A binder for this site on Veg protein from Fretibacterium has to cover oily side chains that lie among charged ones, mostly on β-strands and partly in loops. Burying nonpolar surface is favorable, but any polar group buried with it gives up water and needs a new partner.

Target sequence: MPRTLTSIKNEINSYKGRLVRCRTSKGRNRTEEREGILLDVYPKLFTVYDESISSTVSFSYAEILTREVELEVLS

Starting antibody Fv: VH: QVQLVETGGGLVQPGGSLRLSCEASEITISKNIMTWVRQAPGKGLEWVSLIISDTYSDLSDSLKGRFTVSRDNSKNTMNLEMNSLRAGDTAVYYCARLTFRRHFYMDVWGQGTTVTVSS VL: AIQLTQSPSSLSASVGDRVTITCQATHDISYALNWYQQKPGKAPKLLIYDASKLQTGVPSRFSGSGFGTTFTFTISSLQPEDIATYFCHQGVTYNGIFGPGTKVEIK

Here is the predicted structure of the unmutated complex.
């Protein structure tokens, strides 16, 4: 089944409340990595609570589709 | 050293309200994920709610609309406001810190406070 | 939703006996299984997290193992102070449920 924004959102929704790792490509061989709790799933984005900075970060499903952000379930 | 102490339990009639408080020492509630867990007499443990941050909390589906969880960072307390109480809410209510290495677990627990809902 | 069962529901054993408790999950939860001890009239206390990791300060006679859907908790040599109910707990999500508990008594 080809990946769509809808299929990605549905997959992300199934991870609500779990620990995840998000790896963001910054270009020039740079990546940024966050670990946190997947909290809310909105129409175009989801949120991850990063305990290390006591803050919530947003990622779009489009970023997942384009692989600008890669998500791994840890728990 | 690290301690969580619950207060506010008591006897209440059905339909009544109570406010429970969890006061922490040697940990900062605003820097930790805090949880309420309850235990009916002679029964097992049941997850009630948690507060992750000032903008995110969650409750068991059956308790939404009746209970509210909040925290007061200046007093280093977490609170559980319980409304429209029913006999099935009779339990010891514990606060606990939720943490993780790879998966979630509760590493610090309070002594509990007893809520009895009785006509 | 993930459900947990425990067996046995209760047991009675002699001091020095090896005690084994099993927790079953309805879904694969990897290593996301914790064990708590609750002595009569007291709050729960974490003993084992992530299936097999001993919490700081917990005696080495307590151990855990398992992966996926079946998990085992063992007391290698039962002591009088181990009279308690033991609960498993799934740690997949922040709102994980507890097993029904196993009451351990001394003969």
């Amino acid at each position: 089944m080809p990946r769509t924004l809808t299929s990605i959102k549905n997959e992300i929704n199934s991870y609500k409340g779990r620990l995840v790792r998000c790896r963001t490509s910054k270009g020039r061989n740079r990546t940024e990595e966050r670990e946190g709790i997947l909290l809310d799933v909105y129409p175009k984005l989801f949120t991850v609570y990063d305990e290390s900075i006591s803050s919530t970060v947003s990622f779009s499903y489009a970023e997942i589709l384009t692989r600008e952000v890669e998500l791994e379930v840890l728990s | 050293q690290v301690q969580l102490v619950e207060t506010g339990g008591g006897l209440v009639q059905p339909g009544g309200s109570l406010r429970l408080s969890c006061e922490a020492s040697e940990i900062t509630i605003s820097k930790n994920i805090m949880t309420w867990v309850r235990q009916a007499p002679g029964k097992g443990l049941e997850w009630v709610s948690l507060i992750i941050s000032d903008t995110y909390s969650d409750l068991s589906d059956s308790l939404k609309g009746r209970f509210t969880v909040s925290r007061d960072n200046s007093k280093n307390t977490m609170n559980l406001e319980m409304n429209s109480l029913r006999a099935g809410d009779t339990a010891v209510y514990y606060c606990a810190r939720l943490t993780f290495r790879r998966h979630f677990y509760m590493d610090v627990w309070g002594q509990g406070t007893t809520v009895t809902v009785s006509s | 939703a993930i459900q947990l069962t425990q067996s046995p529901s209760s047991l009675s054993a002699s001091v020095g006996d090896r005690v084994t408790i099993t927790c079953q999950a309805t879904h694969d939860i990897s290593y996301a299984l914790n064990w708590y001890q609750q002595k009569p009239g007291k709050a729960p206390k974490l003993l084992i997290y992530d299936a097999s990791k001993l919490q700081t300060g917990v005696p080495s006679r307590f151990s855990g193992s398992g992966f996926g859907t079946t998990f085992t908790f063992t007391i290698s040599s039962l002591q009088p102070e181990d009279i308690a109910t033991y609960f498993c707990h799934q740690g997949v999500t922040y709102n994980g449920i507890f097993g029904p508990g196993t009451k351990v008594e001394i003969k």

H: and L: mark the antibody's heavy and light chains, each numbered sequentially, and residues without a prefix belong to the target. All structures and shifts in binding described here are computed, and none has been checked by experiment. Each design is built on the current lead, initially the starting antibody, and compared with it.

Q: L:Tyr94, in CDR-L3, makes a backbone-to-backbone hydrogen bond with Gly17 and rests against Gly17 and Ile37. What does L:Tyr94Trp do?

A: Predicted affinity falls sharply, and the starting antibody remains the lead. No reliable pose emerges, but the larger indole may not fit where the backbones come so close.

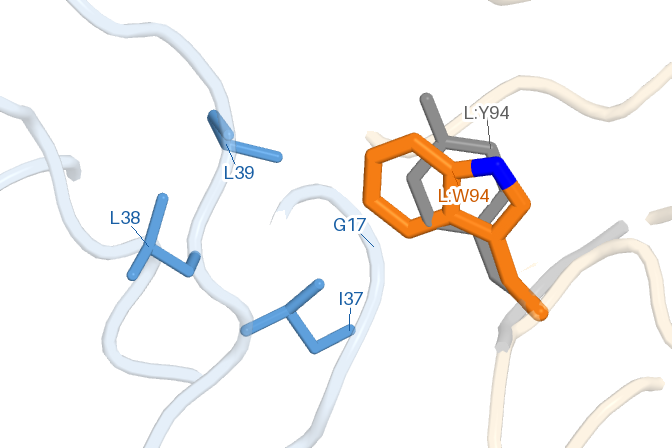
L:Tyr94Trp near Gly17 and Ile37, with the old side chain in gray, the new one in orange and target residues in blue. These views use one predicted model apiece and draw its polar contacts as dashes; a bond that most other predictions lack is treated as absent in the text.

Q: L:Val92 touches Arg18 and hydrogen-bonds through its backbone to Ser75, the target's last residue. How does L:Val92Trp fare?

A: It is predicted to bind more tightly and becomes the current lead. The tryptophan lies against Arg18 and Ser75, with its backbone now bonded to Arg18. H:Arg102 also gains a hydrogen bond to the Ser75 backbone, and L:Ser30 meets that residue. A broad ring probably suits the long arginine side chain and helps settle the target's tail.

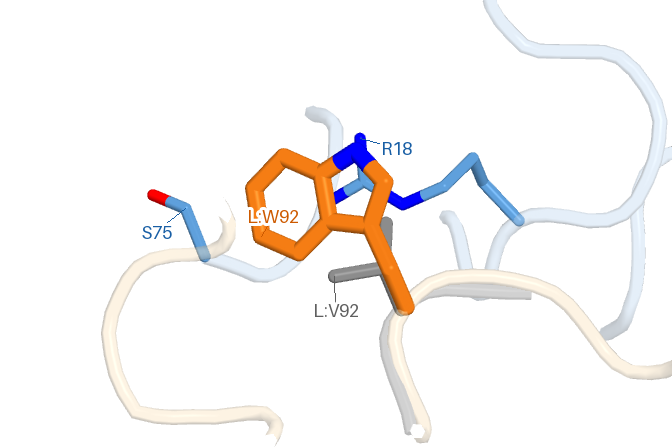
L:Val92Trp with Arg18 and Ser75.

Q: H:Ser53, in CDR-H2, sits against Tyr49. What follows from H:Ser53Thr?

A: Computed binding goes up, and the threonine is carried forward alongside L:Trp92. It still touches Tyr49, and H:Ile33 now does too. The added methyl group plausibly improves the fit around the ring while preserving the hydroxyl.

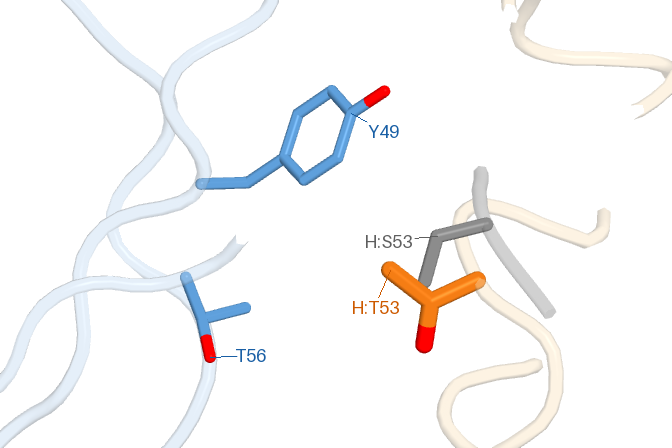
H:Ser53Thr with Tyr49 and Thr56.

Q: H:Tyr56 covers Leu39 and Asp40, while H:Phe100 contacts Leu19 and Glu51. What happens when H:Tyr56Val and H:Phe100Asn are combined?

A: The design is a far poorer predicted binder and is set aside. Its pose is uncertain. Removing both rings probably sacrifices nonpolar contact, though the blame cannot be divided between them.

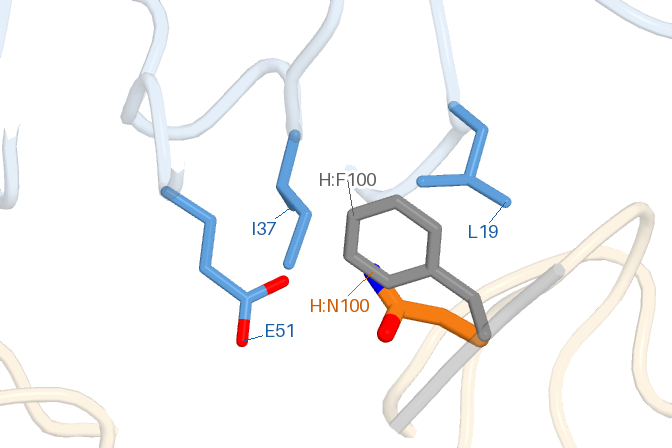
H:Phe100Asn, one of the paired substitutions, with Leu19, Ile37 and Glu51.

Q: H:His103, in CDR-H3, leans on Ser75. What is the effect of H:His103Met?

A: Predicted affinity is about the same, so the lead stays. Methionine keeps the Ser75 contact, suggesting that the imidazole is dispensable. H:Ile33 leaves Tyr49 and L:Ser30 loses a hydrogen bond to the Ser75 backbone, at no evident net cost.

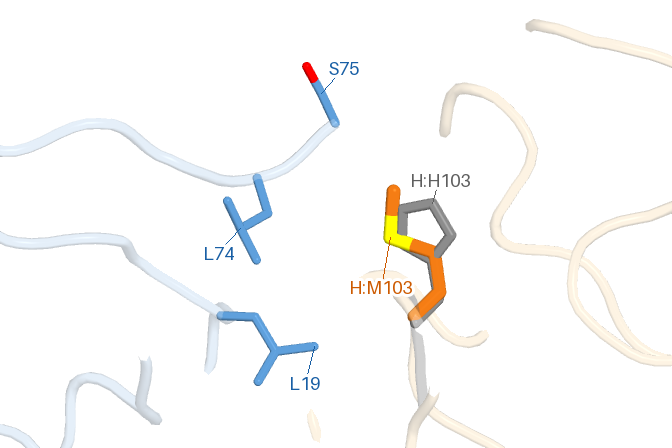
H:His103Met with Leu19, Leu74 and Ser75.

Q: H:Phe100 spans Leu19 and Glu51. How does H:Phe100Val compare?

A: It is predicted to bind more weakly, and phenylalanine stays. Valine reaches Leu19 but not Glu51, while H:Phe104 loses Leu19 and H:Ile33 loses Tyr49. The larger ring seems to support its neighbors' packing as well as its own.

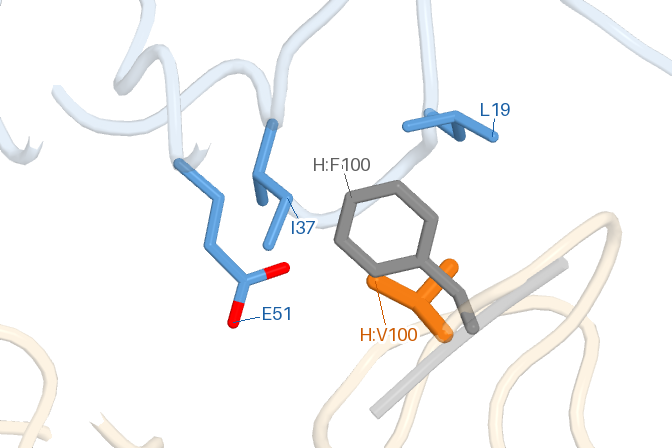
H:Phe100Val with Leu19, Ile37 and Glu51.

Q: H:Ile52 is another CDR-H2 residue against Tyr49. What does H:Ile52Val change?

A: Computed binding holds roughly level, and isoleucine is retained. Valine touches Leu39 as well as Tyr49, while L:Thr93 slips off Gly17. A shorter side chain with the same β-branch appears adequate.

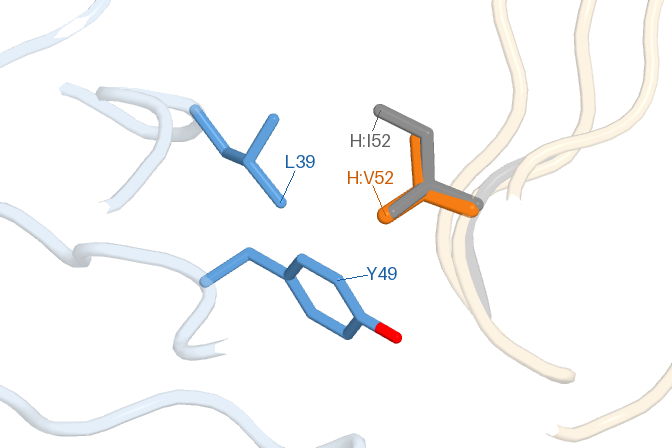
H:Ile52Val with Leu39 and Tyr49.

Q: At that same Tyr49 contact, what about H:Ile52Leu?

A: Predicted affinity drops steeply, leaving the lead unchanged. Leucine touches Leu39 and Tyr49 just as valine does, and H:Ile33 comes away from Tyr49. These contacts hardly explain so large a loss. The position may need branching close to the backbone, which isoleucine and valine share.

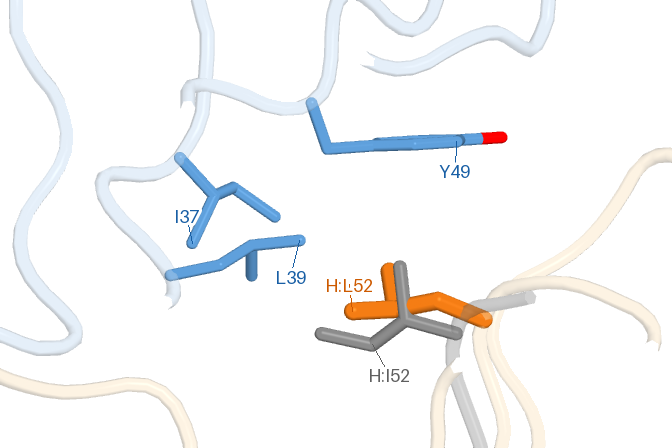
H:Ile52Leu with Ile37, Leu39 and Tyr49.

Q: H:Ile33, in CDR-H1, also borders Tyr49 in the current lead. What comes of H:Ile33Lys?

A: The design is predicted to bind much more weakly and is dropped. Lysine forms a salt bridge with Glu51, but H:Ile52 loses Tyr49, H:Phe104 loses Leu19, and H:Phe100 shifts from Glu51 to Ile37. The ion pair probably cannot repay the disturbed packing and the cost of stripping water from a charge.

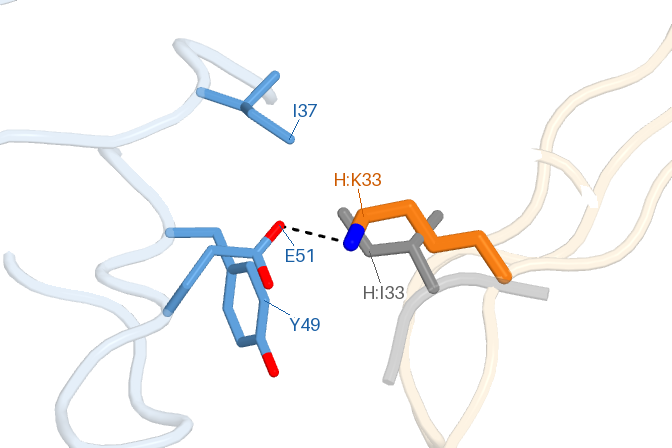
H:Ile33Lys with Ile37, Tyr49 and Glu51.

Q: L:Tyr94 still lies on Gly17 and Ile37, with its backbone bonded to Gly17. How does L:Tyr94Gln do?

A: Computed binding goes down a long way, so tyrosine stays. The complex cannot be modelled with confidence. Taken with the tryptophan result, this suggests that the site favors a ring of tyrosine's size over either a bulkier ring or a flexible amide.

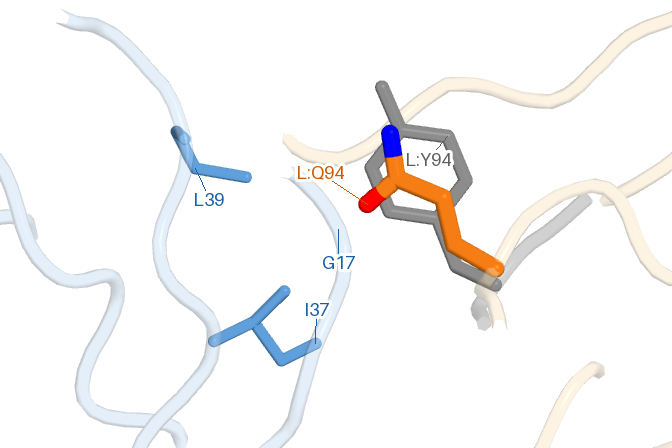
L:Tyr94Gln overlaid on the current lead's pose, with Gly17, Ile37 and Leu39.

Q: H:Arg102 hydrogen-bonds to the Ser75 backbone, and L:Trp92 contacts Arg18 and Ser75 while bonding to Arg18 through its backbone. What do H:Arg102Thr and L:Trp92Tyr do together?

A: They give a much poorer predicted binder, and neither is kept. Threonine only grazes Leu19 and Leu74. Tyrosine touches and hydrogen-bonds to Arg18 but misses Ser75, and L:Ser30 loses its bond there too. A looser hold on the target's tail is a likely cause, with neither substitution isolated.

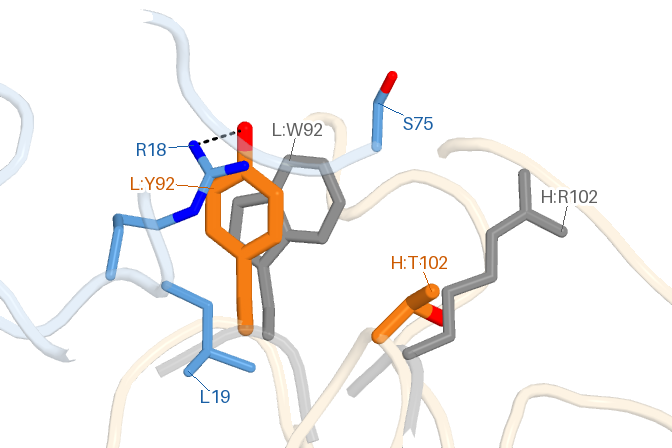
L:Trp92Tyr and H:Arg102Thr with Arg18, Leu19 and Ser75.

Q: H:Tyr56 lies across Leu39 and the acidic Asp40. What results from H:Tyr56Arg?

A: Predicted affinity falls heavily, and the lead stands. With no trustworthy pose, there is no evidence of a salt bridge to Asp40. The flat ring's cover of Leu39 may matter more than a complementary charge.

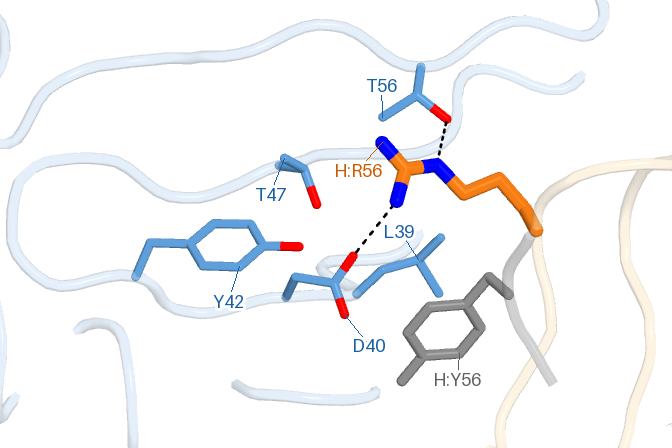
H:Tyr56Arg with Leu39, Asp40 and Tyr42.

Q: H:Phe104 nestles against Leu19 and Ile37. What does the extra hydroxyl of H:Phe104Tyr do?

A: The design is predicted to bind far more weakly and is not adopted. Tyrosine keeps both contacts and adds a hydrogen bond to the Gly17 backbone, so the contacts alone do not account for the loss. Burying the hydroxyl may cost more, in crowding or lost hydration, than the bond returns.

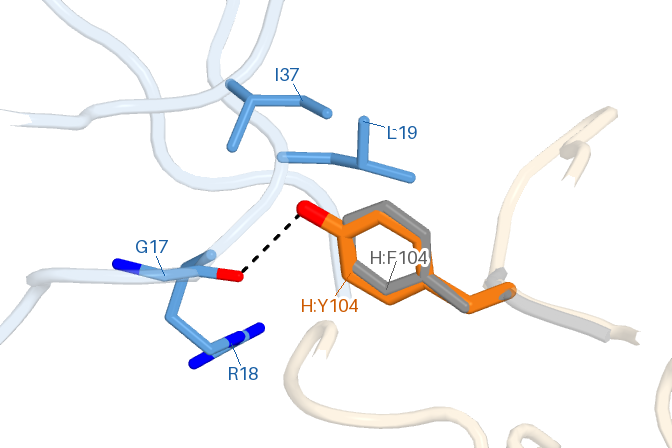
H:Phe104Tyr with Gly17, Leu19 and Ile37.

Q: With H:Arg102 bonded to Ser75 and H:Phe104 on Leu19 and Ile37, how does the pair H:Arg102Gly and H:Phe104Tyr perform?

A: Computed binding goes far down, no dependable pose is found, and the lead is unchanged. H:Phe104Tyr is already costly alone, so this shows only that glycine fails to rescue it.

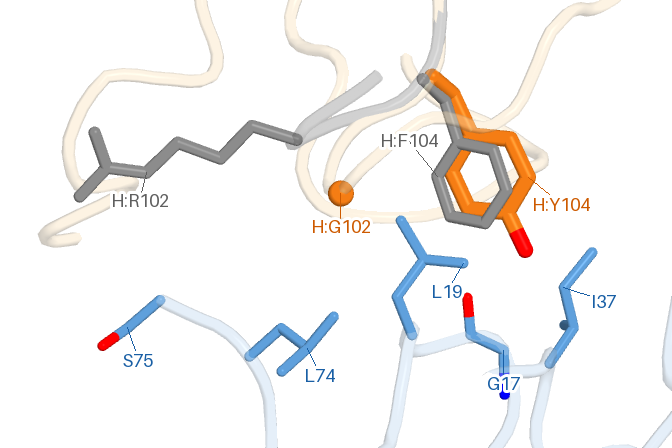
H:Phe104Tyr and H:Arg102Gly overlaid on the current lead's pose, with Leu19, Ile37 and Ser75.

Q: H:Lys31, in CDR-H1, only brushes Glu51 and Ser54. What is the result of H:Lys31Leu?

A: Predicted affinity falls, and lysine stays. Leucine is just as marginal to both residues, and H:Ile33 loses Tyr49. The contacts say little, but lysine may offer a longer-range attraction to Glu51 or simply suit a watery edge better.

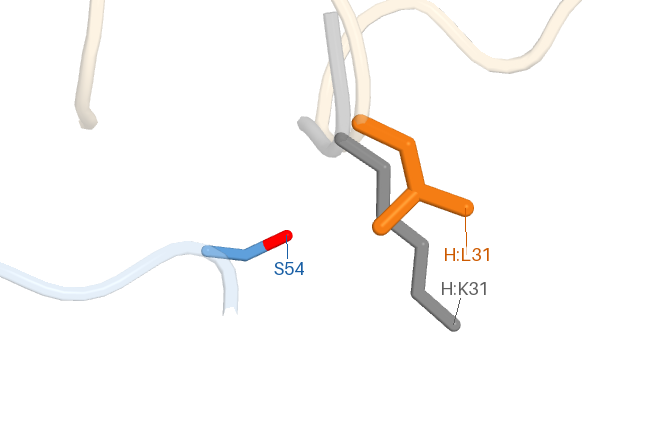
H:Lys31Leu with Ser54.

Q: H:Arg102 reaches the Ser75 backbone with a hydrogen bond. What does H:Arg102Tyr do on its own?

A: It yields a far poorer predicted binder, so arginine remains. Tyrosine loses the bond and merely skims Leu19 and Leu74. Arginine's reach, and perhaps its charge near the target's C-terminus, seems important, which fits the designs containing threonine or glycine here.

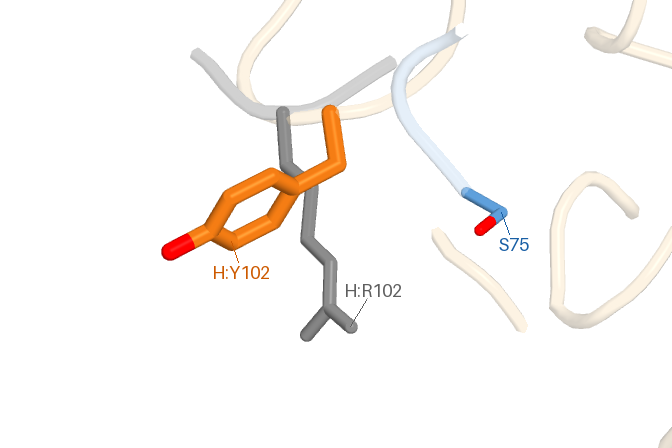
H:Arg102Tyr with Ser75.

Q: H:His103 touches Ser75, whereas H:Met106, also in CDR-H3, has no lasting contact with the target. What happens with H:His103Met plus H:Met106Phe?

A: Predicted affinity rises, and this becomes the current lead. H:Met103 stays on Ser75, L:Ser30 loses its hydrogen bond there, and H:Phe106 makes no steady target contact either. Because H:His103Met alone is neutral on the same background, the gain points to H:Phe106, by itself or in combination. The contacts do not explain it, though the ring may brace the loop from within the antibody.

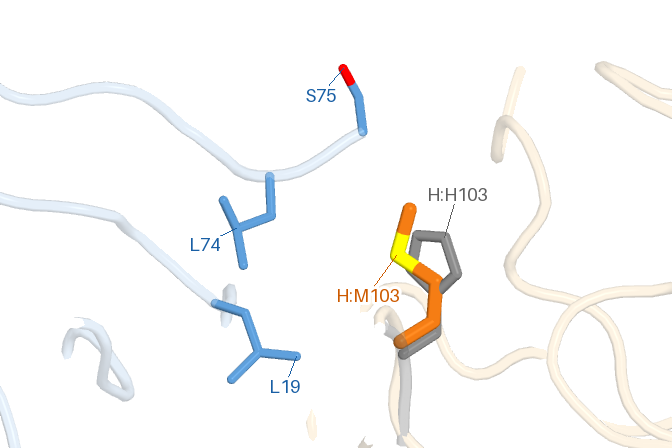
H:His103Met, one of the paired substitutions, with Leu19, Leu74 and Ser75.

Q: H:Ile33 rests on Tyr49 in this lead too. How does H:Ile33Val fare?

A: Computed binding is essentially unchanged, and isoleucine is kept. Valine comes only fleetingly near Ile37, Tyr49 and Glu51. Close contact from this position therefore seems optional, and the trouble with lysine more likely lies in its charge or length.

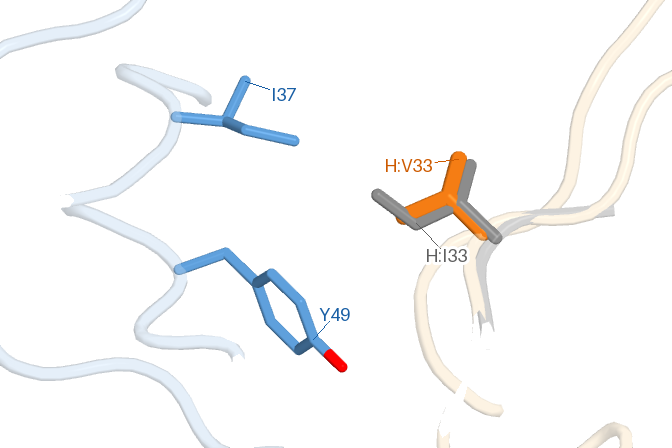
H:Ile33Val with Ile37 and Tyr49.

The best design overall carries L:Val92Trp, H:Ser53Thr, H:His103Met and H:Met106Phe. It is predicted to bind much more tightly than the starting antibody, and its interface is modelled with confidence.

Final design: VH: QVQLVETGGGLVQPGGSLRLSCEASEITISKNIMTWVRQAPGKGLEWVSLIITDTYSDLSDSLKGRFTVSRDNSKNTMNLEMNSLRAGDTAVYYCARLTFRRMFYFDVWGQGTTVTVSS VL: AIQLTQSPSSLSASVGDRVTITCQATHDISYALNWYQQKPGKAPKLLIYDASKLQTGVPSRFSGSGFGTTFTFTISSLQPEDIATYFCHQGWTYNGIFGPGTKVEIK

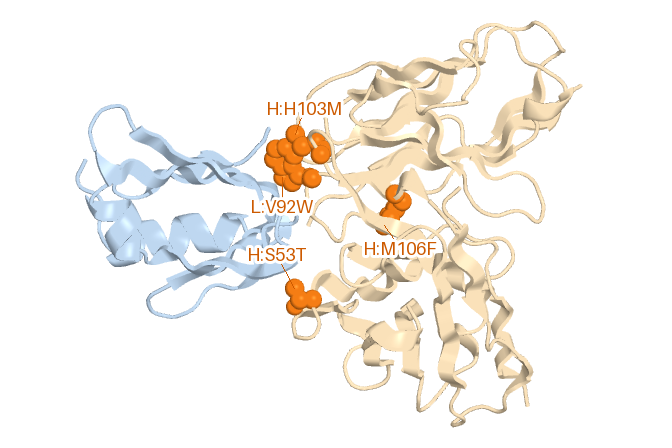
The whole final complex, with the target in pale blue, the binder in pale orange and the side chains that differ from the start as orange spheres.

For this target, the predictions favor aromatic rings of well-matched size over the nonpolar patches: H:Phe100 on Leu19, H:Phe104 on Leu19 and Ile37, H:Tyr56 on Leu39 and Asp40, and L:Tyr94 on Ile37 and Gly17, where the two backbones also bond. Around Tyr49 they favor compact β-branched residues, with threonine at H:53 and isoleucine or valine at H:33 and H:52.

At the target's tail, the preferred arrangement has L:Trp92 spanning Arg18 and Ser75 and H:Arg102 bonding to the Ser75 backbone. H:103 accepts histidine or methionine. At the edge, H:31 does better with lysine than leucine, and away from the contact surface phenylalanine at H:106 is favored, at least alongside H:Met103.

The predictions argue against shrinking H:Phe100, adding a hydroxyl to H:Phe104, replacing L:Tyr94 or H:Arg102 with the residues tried, and placing leucine at H:52. They also disfavor positive charges at H:33 and H:56, despite the acids nearby. On this surface, a new salt bridge or hydrogen bond is no assurance of tighter predicted binding, and a good nonpolar fit appears to be worth protecting first.